# Reading a nanobody interface on CbiO, mutant by mutant

A tryptophan is the landmark of this site, sitting on a helix with a lysine, a glutamine and a pair of leucines. The target is CbiO from Enterobacterales, the ATPase component of the energizing module of a cobalt ECF transporter, and the binder is a 114-residue nanobody. All structures and binding effects here are computed rather than measured, so they may be mistaken.

Target sequence: MAISSHDIDLIYEISDAVYVLRRGEVLAHGEPGEVFARSELMAQAGLTQPWLVKLHAQLGLPLCKTEENFLRGCEATR

Starting nanobody: QVQLQESGGGLVQAGGSLRLSCAASGSISSSDPMGWYRQAPGKQREFVAISRLTIKYYAGSVKGRFTISRDNAKNTVYLQMNSLEPEDTAVYYCNVLQGNNLYWGQGTQVTVSA

The predicted pose of the binder on its target:
């Protein structure tokens, strides 16, 4: 199955752990926010970073797990 | 390659309003975040607002006074700035995240006098 930019955003929001593969080899694994924030790793794997991760990694905004959390300023869920 | 051009800056008295525009070259999707940052003399560039799809998010210092909007047909993002204060004086920069790349405009000066 092919992963699109839309799919990577969903994977980020729903996953507790991810594996990034290239040519059948694991390049990295771990918590999605930590793994997907590695811009060089994502480029090497041919993947676009999740939009919430892009805001953090490239613009310095707080790292948020979900769109709803982002709209609340990444504060703890009530 | 995306190029961004800000316009609409100027001199305004406190309590006044300005509308900034930022036109982007090339194809920009509504899912590509576009936003505004600003930098006052002697300070670090700071977040103002960002827009993606229907999402709009603002820095606390401008929330309620500034409104970000987009015209995707024109590849343009706007910042409506109301109730301006001298502390809003800065160079305002537009940005866009397309793919894994961050692009910035050259900036437009906004000066708010007491």
């Amino acid at each position: 199955m092919a992963i699109s930019s839309h799919d990577i955003d969903l994977i980020y929001e729903i996953s507790d752990a991810v594996y990034v593969l290239r040519r059948g080899e694991v390049l990295a694994h771990g918590e999605p926010g930590e793994v997907f924030a590695r811009s060089e790793l994502m480029a090497q794997a041919g993947l676009t970073q999740p939009w919430l991760v892009k805001l953090h990694a490239q613009l310095g905004l707080p790292l948020c797990k979900t769109e709803e959390n982002f709209l609340r300023g990444c504060e703890a869920t009530r | 390659q995306v190029q961004l051009q800000e316009s609409g800056g100027g001199l305004v008295q406190a309590g006044g309003s300005l509308r900034l525009s930022c036109a982007a070259s090339g194809s920009i999707s509504s899912s590509d975040p576009m936003g505004w940052y600003r930098q006052a003399p002697g300070k670090q560039r700071e977040f103002v607002a960002i827009s993606r799809l229907t999402i709009k998010y603002y820095a606390g210092s401008v929330k309620g006074r500034f409104t970000i909007s987009r015209d995707n047909a024109k590849n343009t993002v706007y910042l409506q700035m109301n109730s301006l204060e001298p502390e809003d004086t800065a160079v305002y920069y537009c940005n866009v995240l397309q793919g894994n790349n961050l692009y910035w405009g050259q900036g437009t000066q906004v000066t708010v006098s007491a």

Numbering runs sequentially along each chain and follows no antibody scheme. Each mutant is made from, and compared with, the baseline, meaning the best design so far. At first that is the starting nanobody.

## 1. L97G

By the model's reckoning, the L97G mutant is a much weaker binder than the baseline. Leu97, in CDR3, rests against the target's Lys54, Leu55, Gln58 and Leu59. With glycine, no reliable bound arrangement emerges. Removing the side chain probably leaves that helix face uncovered and loosens the loop, and Leu97 stays.

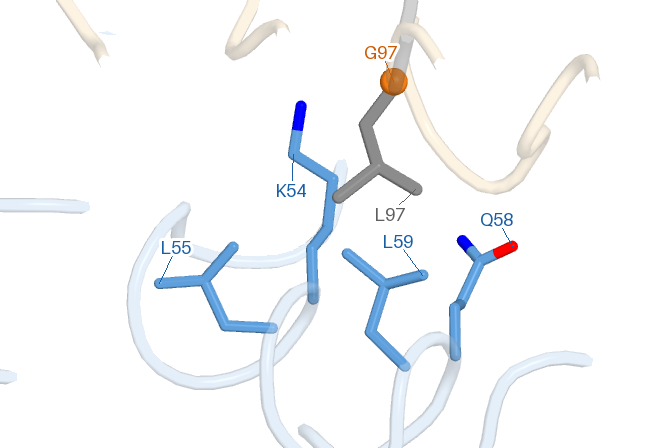
L97G overlaid on the earlier pose, with the old side chain gray, the new residue orange, and target Lys54, Leu55, Gln58 and Leu59 blue. Each close-up shows one of several predicted models, with close polar atoms joined by dashes; a bond that most other predictions lack is treated as absent in the text.

## 2. N100F

The N100F mutant is predicted to keep roughly the affinity of the baseline. In CDR3, Asn100 hydrogen-bonds to the backbone of target Leu47 and Gln49 and touches Thr48. Phenylalanine gives up those bonds and lies across Ser39, Met42, Ala43, Thr48 and Gln49, while its backbone still bonds to Gln58. This looks like an even trade of polar bonds for buried surface, and the baseline is unchanged.

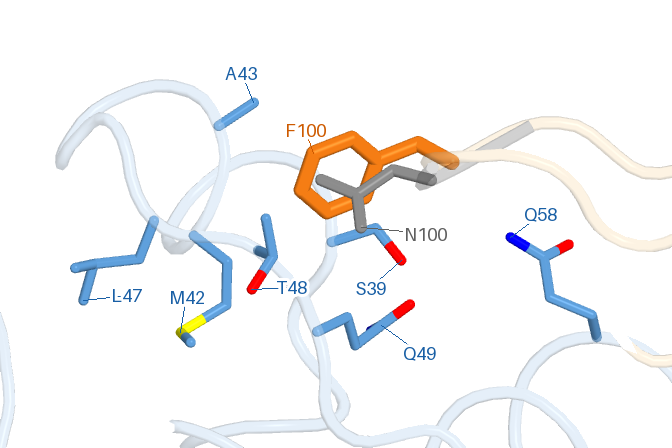
N100F among target Ser39, Met42, Ala43, Leu47, Thr48, Gln49 and Gln58.

## 3. R52K

After R52K, the predicted affinity is far lower. Arg52, in CDR2, forms a salt bridge with target Asp9 and leans on Trp51, the landmark tryptophan. The lysine mutant cannot be placed with confidence, despite keeping the charge. My inference is that arginine's reach and flat guanidinium group suit a carboxylate beside an aromatic ring. Arg52 stays.

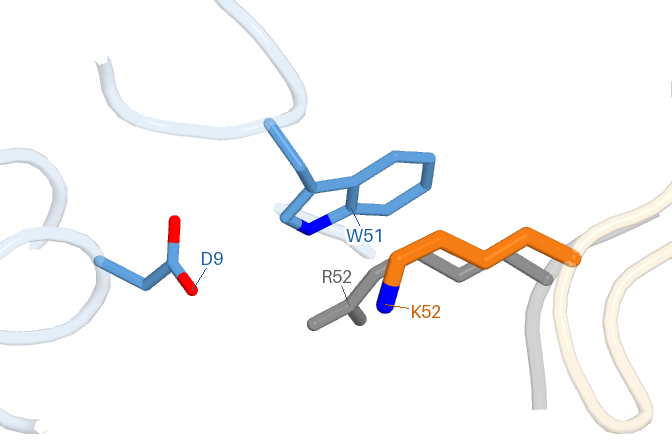
R52K beside target Asp9 and Trp51.

## 4. G99S + N100F

The model makes G99S + N100F a weaker binder than the baseline. The backbone of Gly99, in CDR3, hydrogen-bonds to target Lys54, whereas serine only grazes that residue. Phe100 makes the same contacts as in mutant 2, where it is neutral, so the loss points to the serine. Neither substitution is kept.

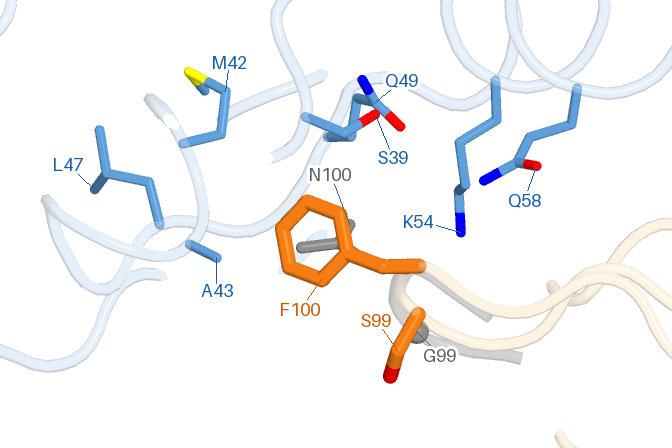
G99S + N100F near target Ser39, Met42, Ala43, Lys54 and Gln58.

## 5. Y57P + N100S

The Y57P + N100S mutant is expected to lose a great deal of affinity. Tyr57, in CDR2, normally meets target Phe70 and Gly73, while Asn100 bonds to the loop around target Thr48. Proline removes the aromatic ring and constrains the backbone, and serine may be too short for asparagine's bonds. There is no trustworthy complex to inspect, and the pair is dropped with the blame unassigned.

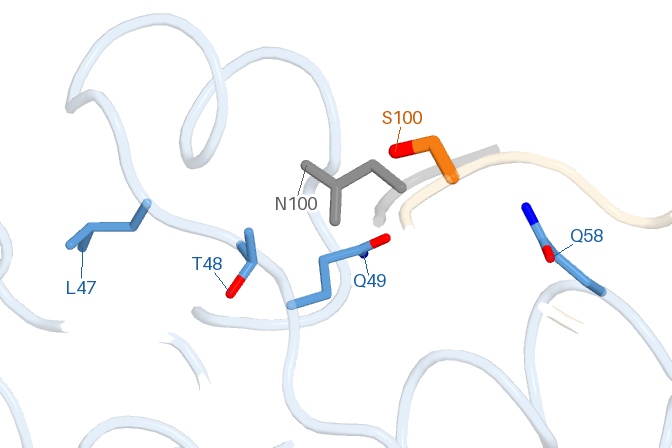
The N100S substitution with target Leu47, Thr48, Gln49 and Gln58.

## 6. G99F

After G99F, the computed affinity is lower. Phe99 preserves the backbone bond to target Lys54 and adds contact with Leu47 and Thr48, so the contacts do not explain the loss. Since serine also seems to hurt here, CDR3 may need a backbone shape that glycine adopts most easily. Gly99 remains.

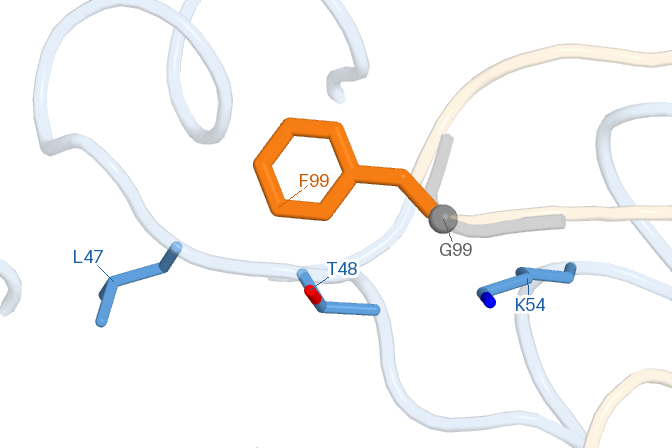
G99F next to target Leu47, Thr48 and Lys54.

## 7. P33H + G99A

By the model's estimate, P33H + G99A binds far more weakly than the baseline. Pro33, in CDR1, sits against target Leu55, and Gly99 bonds to target Lys54, but the mutant has no dependable binding mode. A polar ring may suit that leucine poorly, or alanine may strain CDR3. Either could be responsible, and both are discarded.

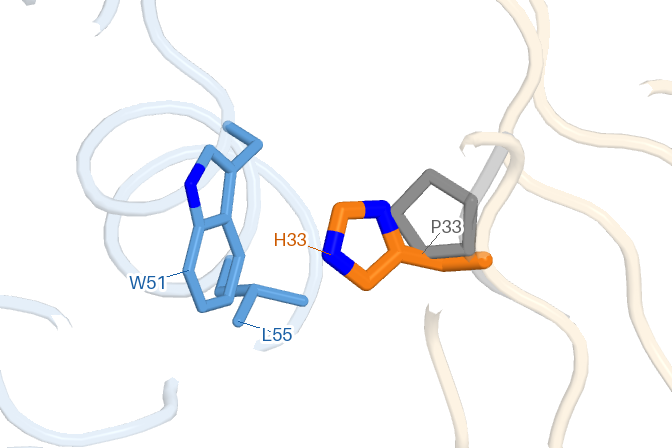
The P33H substitution with target Trp51 and Leu55.

## 8. I55K

The I55K mutant is predicted to lose much of its affinity. Ile55, in CDR2, nestles among target Trp51, Glu67 and Phe70. You might expect lysine to pair with the glutamate, yet no convincing complex forms. Putting a charge where a branched hydrocarbon meets aromatic rings probably costs more than that pairing could repay. Ile55 stays.

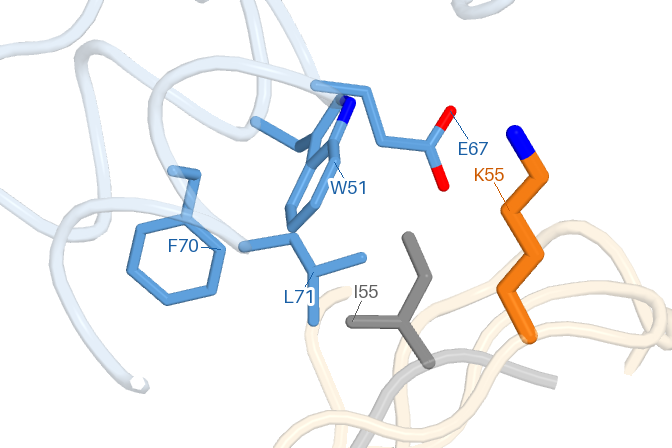
I55K among target Trp51, Glu67, Phe70 and Leu71.

## 9. P33L + N100F

After P33L + N100F, the modelled affinity is about the same. Leu33 reaches target Lys54 as well as Leu55, and Phe100 again covers the patch around target Met42, now without its backbone bond to Gln58.

Elsewhere, the binder's Ile50 leaves target Phe70, its Gly99 loses the bond to Lys54, and its Leu102 parts from Gln58. Gains and losses appear to cancel, and the baseline stands.

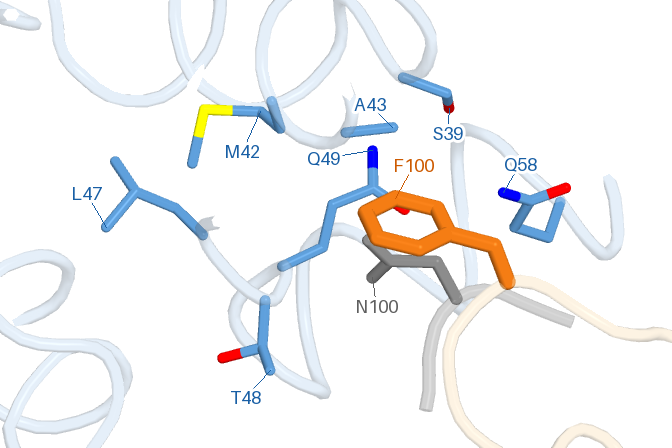
The N100F substitution facing target Ser39, Met42, Ala43, Thr48, Gln49 and Gln58.

## 10. I50L + Y57V

The model rates I50L + Y57V a weaker binder than the baseline. In CDR2, residue 50 switches from target Phe70 to Leu55. Val57 still touches target Phe70 but exchanges Gly73 for Leu71 and Cys74, and the binder's Ile55 also slips off Phe70. Thinner coverage of that ring is a plausible cause, though neither substitution is isolated. Neither is carried forward.

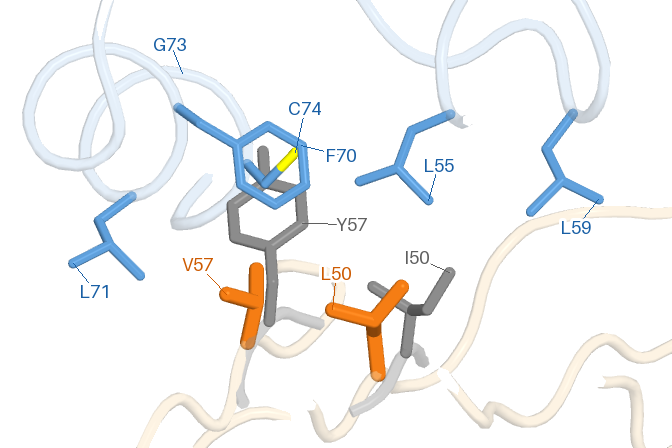
I50L + Y57V with target Leu55, Leu59, Phe70, Leu71, Gly73 and Cys74.

## 11. P33L + L97S

The P33L + L97S mutant is predicted to gain affinity. Where proline touches only target Leu55, Leu33 spans Trp51, Lys54 and Leu55. Ser97 replaces leucine's nonpolar contacts with hydrogen bonds to target Lys54 and Gln58. The binder's Ile55 loses touch with target Phe70, evidently an affordable loss here.

The substitutions may divide the work, with Leu33 covering the greasy part of the helix and Ser97 satisfying its polar side chains. Glycine at 97 would offer neither packing nor a hydroxyl. This pair becomes the baseline.

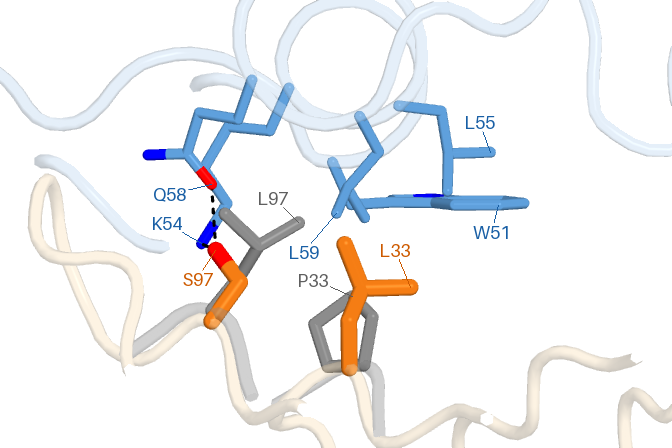
P33L + L97S against target Trp51, Lys54, Leu55, Gln58 and Leu59.

## 12. K56L + N100Q

After K56L + N100Q, the predicted affinity is lower. Residue 56, in CDR2, only skims target Leu71 as either lysine or leucine. Gln100 retains the bonds to target Leu47 and Gln58 and reaches Ala43, but loses the Gln49 bond and the Thr48 contact. The longer amide may fit that loop less well, although a cost from K56L cannot be excluded. Both are set aside.

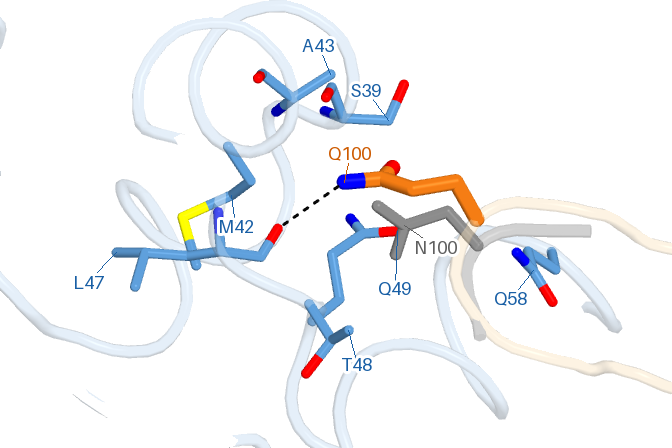
The N100Q substitution near target Ala43, Leu47, Thr48, Gln49 and Gln58.

## 13. S97E + N100R

By the model's reckoning, S97E + N100R is a far weaker binder than the baseline. Ser97's bonds to target Lys54 and Gln58 and Asn100's bonds to the target backbone are all at stake, and the mutant finds no credible docking position. Glutamate could in principle pair with Lys54, but these longer, charged side chains may crowd CDR3 and be costly to bury. The baseline holds.

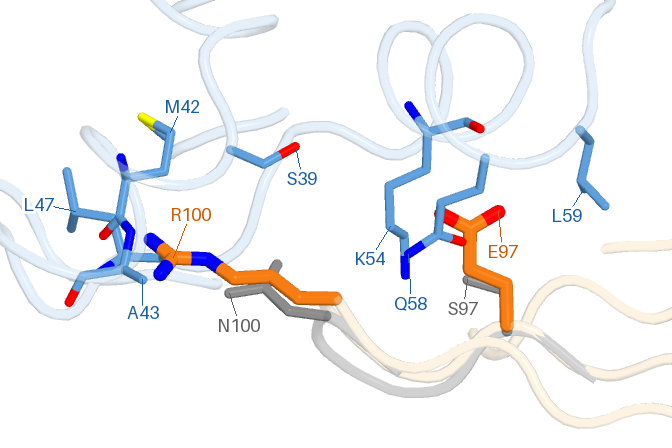
S97E + N100R overlaid on the earlier pose, with target Met42, Leu47, Lys54, Gln58 and Leu59.

## 14. N100F

On the Leu33 and Ser97 baseline, the N100F mutant is expected to gain affinity. Phe100 spreads over target Ser39, Met42, Ala43, Thr48 and Gln49, giving up the hydrogen bonds of Asn100, including the backbone one to Gln58. It joins the baseline.

The ring meets the same residues as in mutant 2, so its contacts alone do not explain the different result. Perhaps Ser97 now secures Gln58 and lets the loop settle more comfortably. Mutant 9 differs from this one only in having Leu97 and merely matches the start, which shows that serine helps in this setting.

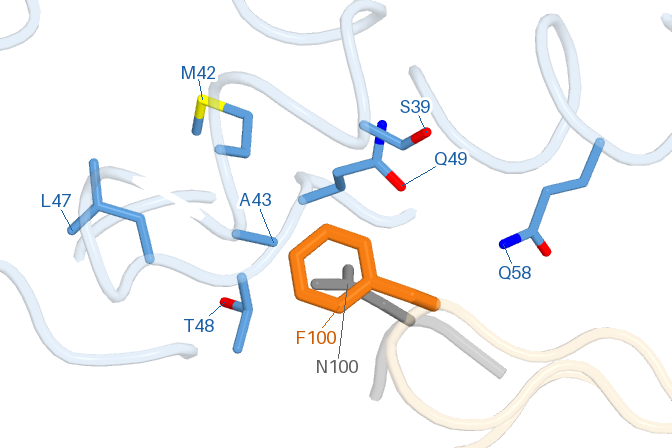
N100F with target Ser39, Met42, Ala43, Leu47, Thr48, Gln49 and Gln58.

## 15. Y57V + F100I

After Y57V + F100I, the computed affinity is much lower. Val57 holds on to target Phe70 but not Gly73. Ile100 leaves the whole patch around target Met42, making just a backbone bond to Gln58, and the binder's Ser97 loses its bond to Lys54. These smaller, branched side chains seem to lack the reach of the rings they replace. Their shares of the loss are unknown, and both rings stay.

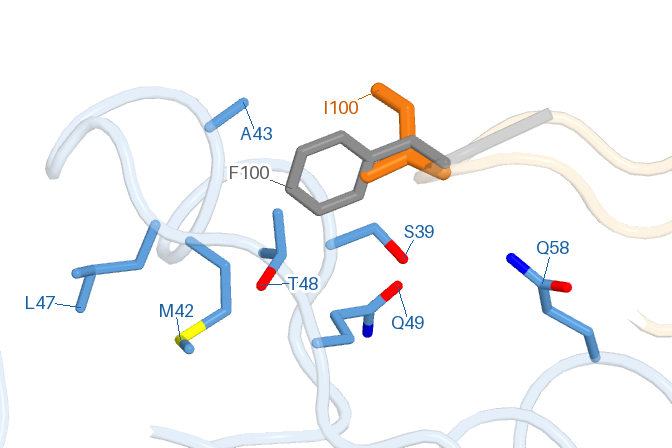
The F100I substitution with target Ser39, Met42, Ala43, Thr48, Gln49 and Gln58.

## 16. F100S

The model judges F100S a weaker binder than the baseline. Serine loses the ring's contacts with target Ser39, Met42, Ala43, Thr48 and Gln49 and only brushes Gln58. It apparently supplies neither phenylalanine's surface nor asparagine's hydrogen bonds, so Phe100 is retained.

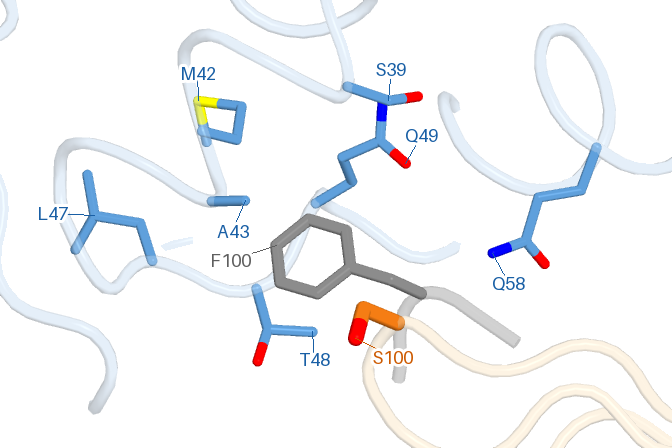
F100S near target Ser39, Met42, Ala43, Thr48, Gln49 and Gln58.

## 17. R52N + I55F

The R52N + I55F mutant is predicted to lose affinity heavily. In the baseline, Arg52 pairs with target Asp9, Ile55 touches target Glu67, and both flank Trp51. The mutant's placement is too uncertain to read. Asparagine lacks the charge and length for the salt bridge, which fits the sensitivity seen with R52K, but phenylalanine may also crowd the tryptophan. Neither is kept.

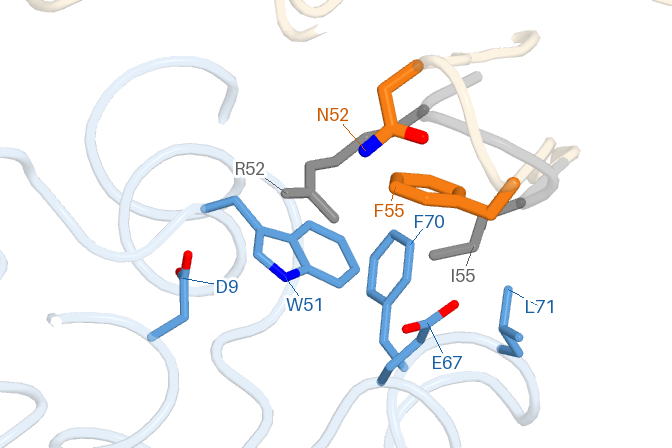
R52N + I55F with target Asp9, Trp51, Glu67, Phe70 and Leu71.

## 18. L33F + F100K

After L33F + F100K, the modelled affinity is far lower. Leu33 fits against target Trp51, Lys54 and Leu55, and Phe100 covers the patch around target Met42, whereas the mutant yields no well-defined complex. A rigid ring may be too bulky at 33, and lysine brings a charge to an uncharged patch. The effects cannot be separated, and the baseline stays.

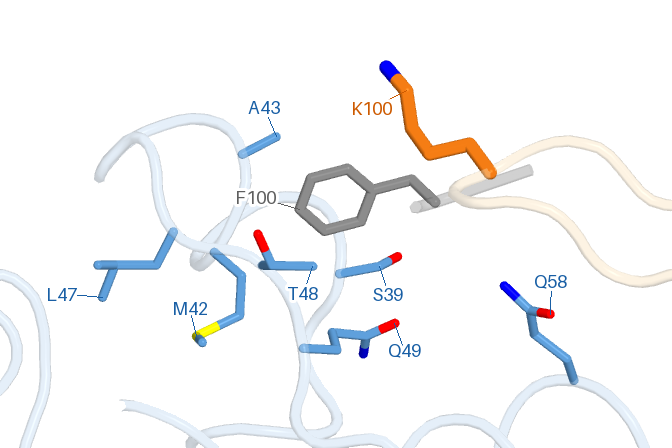
The F100K substitution among target Ser39, Met42, Ala43, Leu47, Thr48, Gln49 and Gln58.

## What this target wants from a binder

The best design is mutant 14, which carries P33L + L97S + N100F. It has a confidently modelled interface and is predicted to bind far better than the start.

Final nanobody: QVQLQESGGGLVQAGGSLRLSCAASGSISSSDLMGWYRQAPGKQREFVAISRLTIKYYAGSVKGRFTISRDNAKNTVYLQMNSLEPEDTAVYYCNVSQGFNLYWGQGTQVTVSA

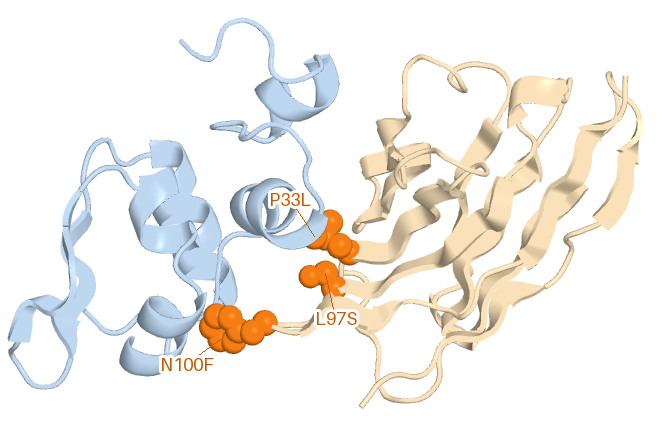
The whole final complex, with the target pale blue, the binder pale orange and the side chains that differ from the start as orange spheres.

In CDR2, the predictions favor leaving things as they are. That means arginine at 52 for target Asp9 and Trp51, and a nonpolar isoleucine at 55 beside the same tryptophan. Ile50 and Tyr57 cover target Phe70, though the evidence for them comes only from paired substitutions.

Along the Trp51 helix, they favor leucine at binder position 33 together with a small hydrogen-bonding serine at 97 and glycine at 99. With those in place, phenylalanine is the preferred residue at 100, lying over the target's Met42 patch. The binder's Tyr37, Leu102 and Trp104 meet target Leu59, and its Phe47 meets Leu61, but none of these is varied.

The predictions argue against lysine at 52 or 55, glycine at 97, a side chain at 99 and serine at 100. Less directly, they disfavor aromatic rings at 33, losing the ring at 57, and charges at 97 or 100. Above all, they favor choosing positions 33, 97 and 100 together, since the ring at 100 pays off here only alongside Leu33 and Ser97.